# A nanobody against Mesomycoplasma ribulose-phosphate 3-epimerase

A phenylalanine projects from a helix of the target, ribulose-phosphate 3-epimerase from Mesomycoplasma, and the starting nanobody gathers side chains around its ring. All structures and changes in binding described here are computed, and none has been measured.

Target sequence: MLEYSQSISALNIFKVIKILTKLHNNGLKYAHIDFVDQIYAPNFGLNYQIANYLIKLFPNIEFDAHLMCKNSLEKVEKLIQIGFKTIFLPAEQVSKTDFERLNKSYSNINFGLMIQANQKIEDFCEIISCSNVILLMTIDKIGGVGEPLNQQLFLKIGEIRSINKKIKIYTDGGLRKENWIEFKKWNVDVVIGGSIIFSYPNFSKFSRLWGNQKNALN

Starting nanobody: QVQLQESGGGLVQPGGSLRLSCAASGRISRNRVDSWFRQAPGKEREFVAVALDGGTLTFYADSVQGRFTVSRDDAKNTVYLQMNSLKPEDTAVYYCAILDLAGVEDLQDYWGQGTQVTVSS

That ring is the target's Phe14. Its helix also presents Ile13, Ile17, Lys18, Thr21 and Asn25, mostly to the nanobody's CDR3 loop. A second target helix, carrying Gln49, Ile50, Tyr53 and Leu57, mainly faces CDR2.

Numbering is sequential along each chain and follows no antibody scheme. Replacements are always in the nanobody, and each variant is built on and compared with the template, the best design so far.

## The CDR2 edge

What happens when Asp53 in CDR2 changes to Gly?

Prediction: The variant is expected to bind more weakly. Asp53 lies against the target's Tyr53, and with glycine no reliable binding pose emerges. Losing the side chain may remove that support and loosen the loop.

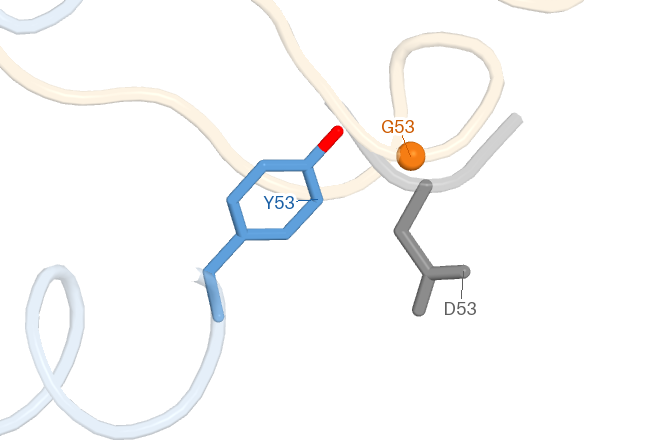
Asp53 to Gly beside the target's Tyr53, with the old side chain gray, the new residue orange and the target blue. Here and below, any dashes link polar atoms that lie close in one sampled model; the text goes by what most predictions agree on, which may be fewer bonds.

What if Asp53 to Gly comes with Phe59 to His in CDR2 and Val104 to Thr in CDR3?

Prediction: The calculation strongly disfavors the set, and placement is again uncertain. In the template, Phe59 covers the target's Asn47 and Ile50, and the backbone of Val104 hydrogen-bonds to the target's Asn25. Both added replacements increase polarity, which may deepen the loss, but their effects cannot be separated.

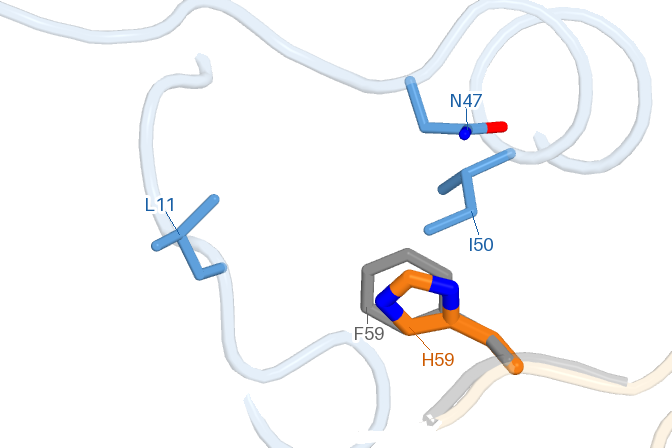
Phe59 to His, overlaid on the template's pose, near the target's Leu11, Asn47 and Ile50.

## CDR3 and the Phe14 helix

How do Ser35 to Pro in CDR1 and Leu99 to Phe in CDR3 fare?

Prediction: Much weaker binding is expected, with no dependable pose. Ser35 touches the target's Phe14, while Leu99 nestles among the target's Phe14, Ile17 and Lys18. Proline could disturb the strand, or the new ring could crowd the helix.

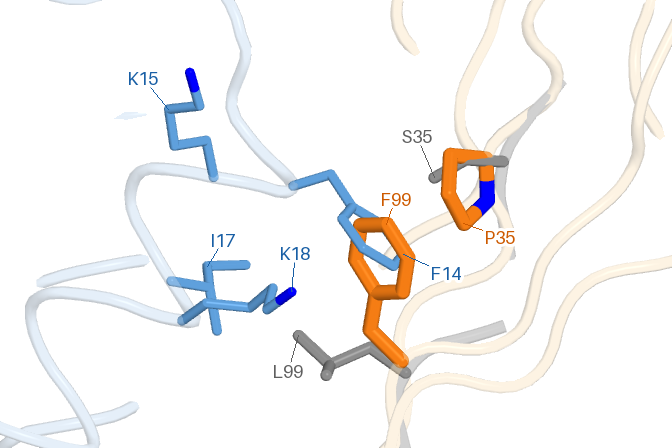
Leu99 to Phe and Ser35 to Pro, overlaid on the template's pose, near the target's Phe14, Lys15, Ile17 and Lys18.

What does Leu101 to Ile do in CDR3?

Prediction: It is expected to hurt badly. Leu101 meets the target's Leu57, whereas the variant cannot be placed with confidence. Isoleucine is the same size but branches nearer the backbone, so shape probably matters here beyond hydrophobicity.

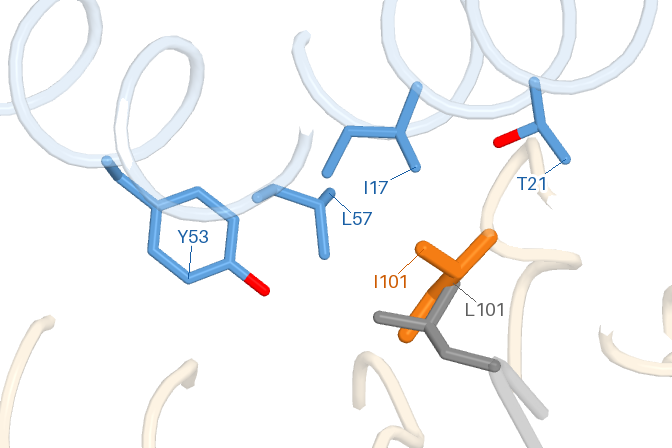
Leu101 to Ile, overlaid on the template's pose, near the target's Ile17, Thr21, Tyr53 and Leu57.

What follows from Val104 to Thr with Leu107 to Tyr, both in CDR3?

Prediction: The pair is strongly disfavored by the calculation, and its pose is unresolved. Leu107 rests on the target's Lys18 and Thr21, next to the backbone bond from Val104 to the target's Asn25. A bulky tyrosine or a polar threonine might unseat this stretch.

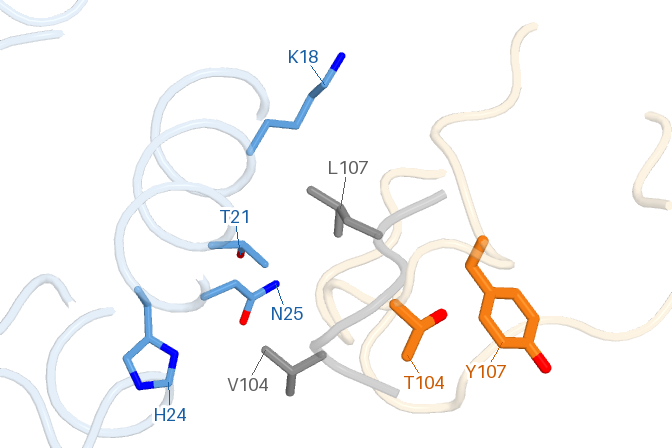
Leu107 to Tyr and Val104 to Thr, overlaid on the template's pose, near the target's Lys18, Thr21, His24 and Asn25.

What about Leu57 to Gly in CDR2, with Leu99 to Pro and Glu105 to Ser in CDR3?

Prediction: This variant is predicted to bind far more weakly and has no trustworthy pose. The nanobody's Leu57 contacts the target's Gln49, Leu99 sits beside the target's Phe14, and Glu105 only grazes the target's Asn25. Giving up both leucines plausibly costs packing, and proline also constrains the backbone.

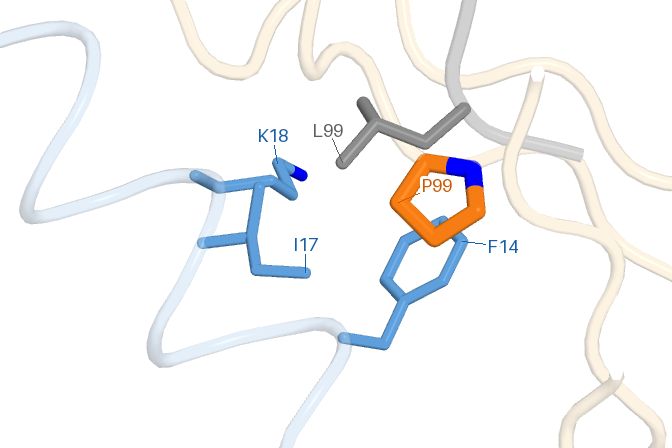
Leu99 to Pro, overlaid on the template's pose, near the target's Phe14, Ile17 and Lys18.

## Across both helices

How does CDR2 respond to Asp53 to Asn with Leu57 to Phe?

Prediction: The pair is expected to hurt greatly. The original residues lean on the target's Tyr53 and Gln49, respectively, and the variant finds no convincing placement. Asparagine keeps the shape but drops the charge, while phenylalanine adds bulk. Either could be responsible.

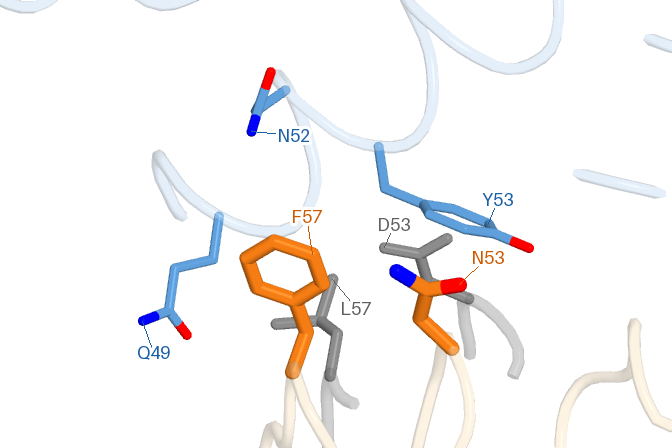
Leu57 to Phe and Asp53 to Asn near the target's Gln49, Asn52 and Tyr53.

What comes of Val33 to Phe in CDR1, with Ile98 to Met and Leu107 to Thr in CDR3?

Prediction: The calculation weighs heavily against them and leaves the pose in doubt. Val33 touches the target's Phe14, which Ile98 scarcely reaches. A ring at 33 may crowd that spot, and threonine at 107 offers less nonpolar surface to the target's Lys18 and Thr21.

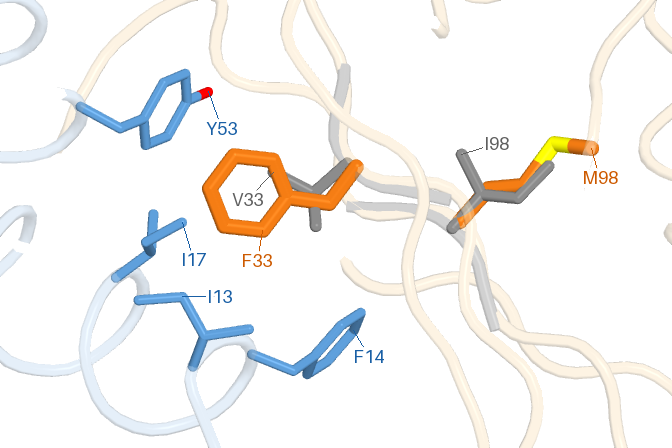
Val33 to Phe and Ile98 to Met, overlaid on the template's pose, near the target's Ile13, Phe14, Ile17 and Tyr53.

What is the effect of Leu99 to Arg alone in CDR3?

Prediction: Binding is predicted to be much weaker, with no reliable pose. Arginine would bring a positive charge against the target's Phe14 and Ile17 and close to its Lys18. Since the phenylalanine and proline variants also lose, this spot seems to suit leucine's size and nonpolar character.

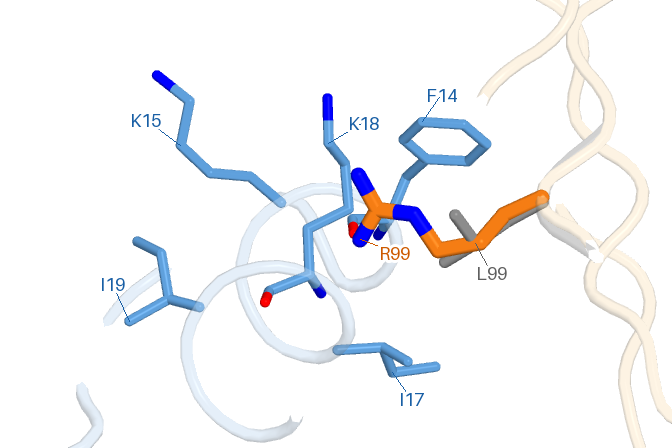
Leu99 to Arg, overlaid on the template's pose, near the target's Phe14, Lys15, Ile17, Lys18 and Ile19.

How do Val50 to Phe and Leu57 to Phe in CDR2 fare with Glu105 to Asp in CDR3?

Prediction: The set is disfavored by the calculation, and its placement is unclear. In the template, Val50 meets the target's Ile13, Leu57 meets the target's Gln49, and Glu105 is marginal. The rings may need too much room, though no replacement is isolated.

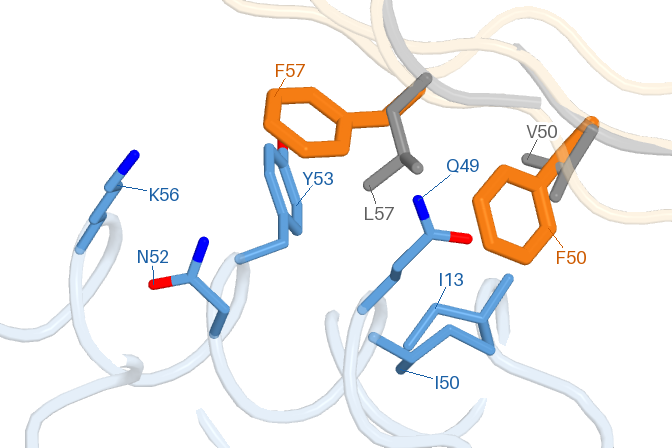
Leu57 to Phe and Val50 to Phe, overlaid on the template's pose, near the target's Ile13, Gln49, Ile50, Tyr53 and neighbors.

What does Leu52 to Tyr do in CDR2?

Prediction: It is expected to hurt substantially. Leu52 presses against the target's Tyr53, but the variant settles into no credible pose. The longer, rigid side chain may not fit between the helices.

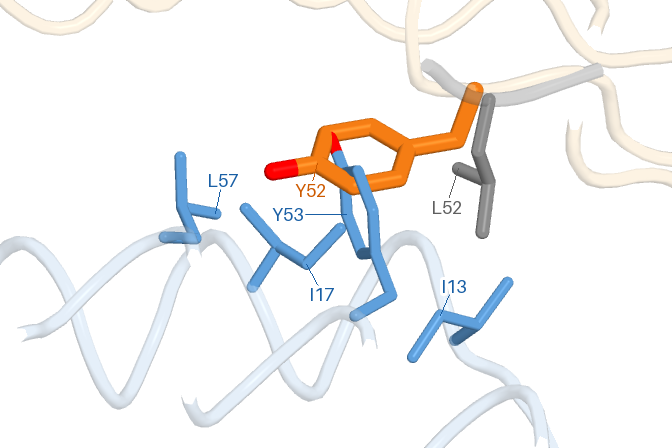
Leu52 to Tyr, overlaid on the template's pose, near the target's Ile13, Ile17, Tyr53 and Leu57.

And Ala97 to Phe, at the base of CDR3?

Prediction: Weaker binding is expected, and the pose is uncertain. Alanine's methyl group touches the target's Phe14. A ring here probably competes for the space that the target's own ring occupies.

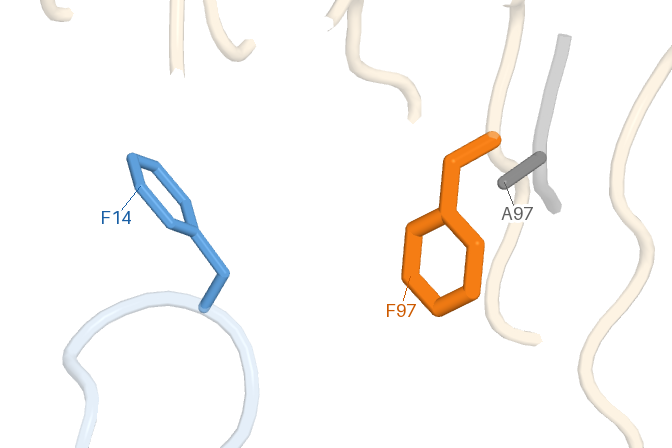
Ala97 to Phe beside the target's Phe14.

## The Thr21 and Asn25 rim

What happens with Val104 to Leu in CDR3?

Prediction: The variant is predicted to bind much more tightly and becomes the template. Leu104 keeps the backbone hydrogen bond to the target's Asn25 and adds packing against the target's Thr21. Its longer nonpolar side chain apparently reaches surface that valine, and presumably the similarly shaped threonine, cannot.

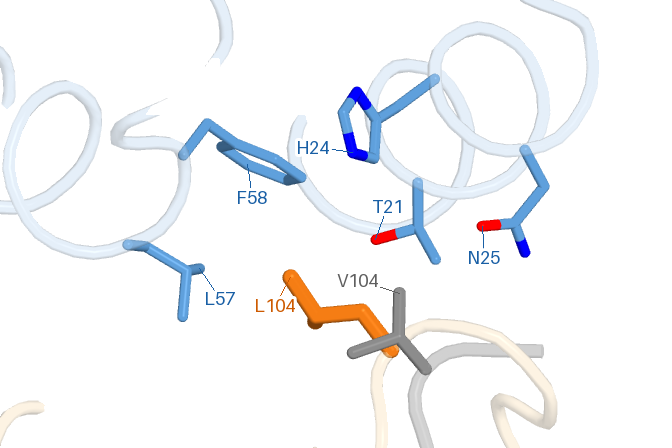
Val104 to Leu near the target's Thr21, His24, Asn25, Leu57 and Phe58.

## The CDR2 face and the Lys18 side

How do Leu52 to Val and Phe59 to Trp fare in CDR2?

Prediction: The calculation strongly disfavors them. In the current template, Leu52 spans the target's Ile13 and Tyr53, but valine reaches only Tyr53. Trp59 keeps the target's Ile50 and adds its Leu11 and Asn47, while the pose shifts. The broader contact may come at the expense of fit elsewhere.

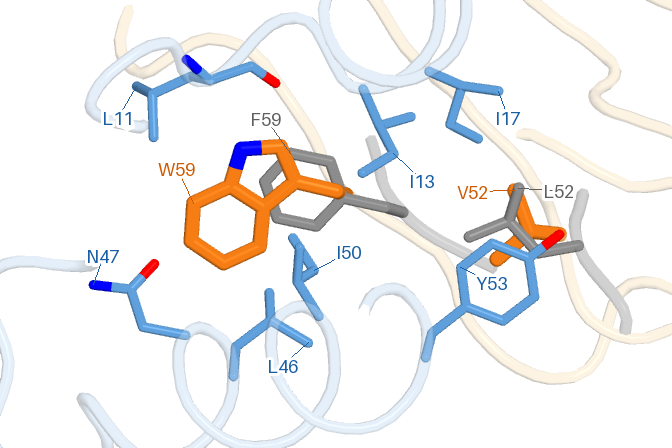
Phe59 to Trp and Leu52 to Val near the target's Leu11, Ile13, Asn47, Ile50, Tyr53 and neighbors.

What about Glu105 to Ala with Asp109 to Glu in CDR3?

Prediction: The pair is expected to help, and both enter the template. Like Asp109, Glu109 lies against the target's Phe14 and Lys18 and forms a salt bridge with that lysine. Ala105 gives up the backbone hydrogen bond that Glu105 has by now made with the target's Asn25, yet Val33 and Leu101 gain contact with the target's Ile17. The nanobody may seat better, but neither replacement can be credited alone.

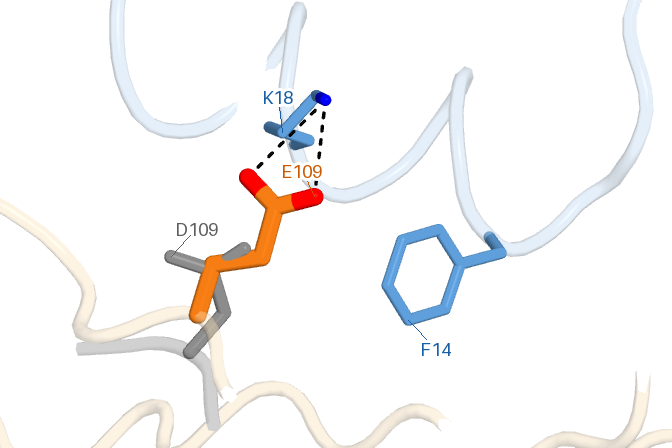
Asp109 to Glu beside the target's Phe14 and Lys18.

What follows from Asp53 to Leu and Leu57 to Phe in CDR2, with Leu101 to Phe in CDR3?

Prediction: Far weaker binding is expected, without a dependable pose. In the template, Asp53 touches the target's Tyr53, Leu57 covers the target's Gln49, Ile50 and Tyr53, and Leu101 bridges the target's Ile17 and Leu57. Larger side chains may overfill these spaces.

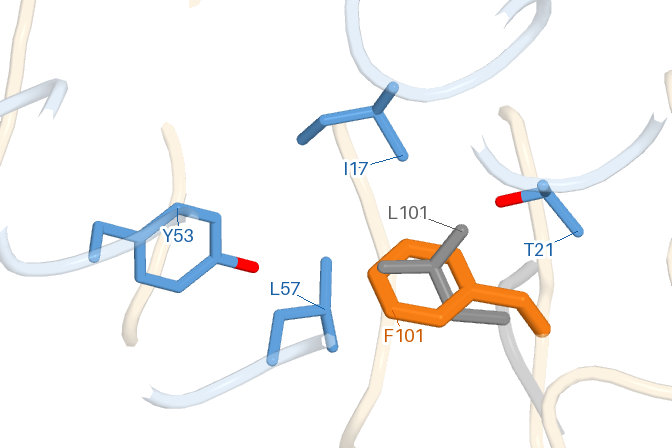
Leu101 to Phe near the target's Ile17, Thr21, Tyr53 and Leu57.

## The outer CDR3 loop and CDR1

What do Gly103 to Asn, Asp106 to Asn and Gln108 to Lys do in CDR3?

Prediction: The calculation favors the set, which joins the template. None of these positions touches the target consistently, before or after. Elsewhere, Phe59 gains the target's Leu46, while Val33 and Leu101 lose the target's Ile17. These contacts do not clearly explain the improvement.

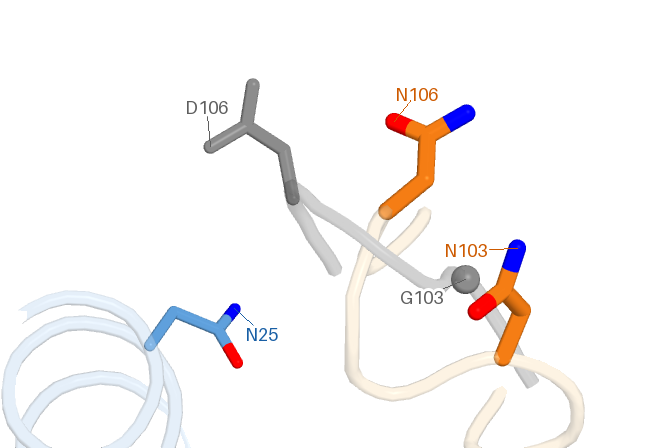
Asp106 to Asn and Gly103 to Asn, shown with the target's Asn25.

How do Asn31 to Phe and Ser35 to Met in CDR1 fare with Asp53 to Val in CDR2?

Prediction: The variant is predicted to bind much more weakly. Phe31 loses a faint contact with the target's Tyr53, which Val53 still touches. Met35 keeps the target's Phe14 and adds its Ile13, while Val33 and Phe59 pick up the target's Phe14 and Gln49, respectively. However, framework Phe37 loses the target's Phe14, and Leu104 loses the target's Thr21. The added bulk may displace useful packing.

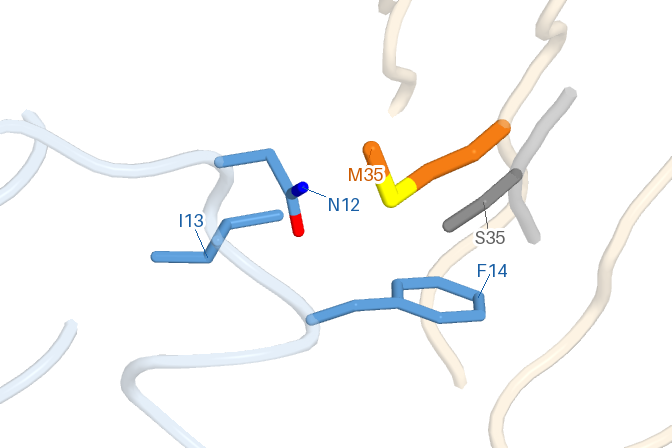
Ser35 to Met near the target's Asn12, Ile13 and Phe14.

## The whole interface

The best design carries Gly103 to Asn, Val104 to Leu, Glu105 to Ala, Asp106 to Asn, Gln108 to Lys and Asp109 to Glu, all in CDR3. It is predicted to bind much more tightly than the starting nanobody, with a confidently modelled interface.

Final nanobody: QVQLQESGGGLVQPGGSLRLSCAASGRISRNRVDSWFRQAPGKEREFVAVALDGGTLTFYADSVQGRFTVSRDDAKNTVYLQMNSLKPEDTAVYYCAILDLANLANLKEYWGQGTQVTVSS

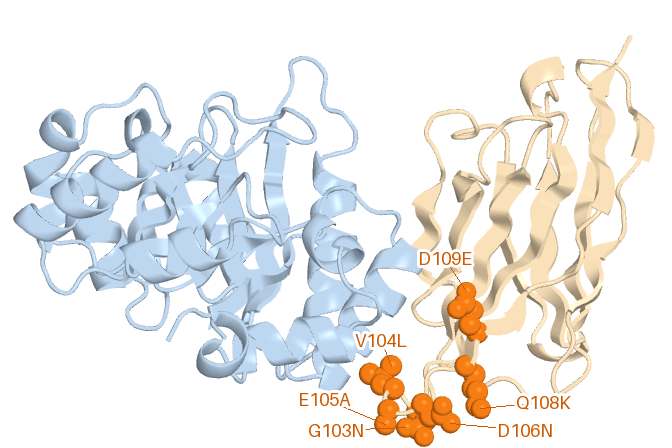
The final complex, with the target pale blue, the nanobody pale orange and side chains that differ from the start as orange spheres.

## What this target wants

The predictions favor a pocket for the target's Phe14, with small residues at nanobody positions 35 and 97, leucine at 99, and the framework rings of Phe37 and Trp111. Beside it, the retained designs all pair an acid at 109 with the target's Lys18.

Along the helices, the calculation favors leucines: 52 against the target's Ile13 and Tyr53, 101 against its Leu57, and 104 against its Thr21, with a backbone hydrogen bond to its Asn25. Asp53 is favored beside the target's Tyr53. Val50, Leu57, Phe59 and Leu107 complete the nanobody's packing, though their alternatives appear only in combinations.

The predictions argue against rings at 52 and 97, positive charge at 99, isoleucine at 101 and glycine at 53. Extra bulk is generally disfavored in the packed center, whereas a modest nonpolar extension at the rim gives the clearest predicted gain.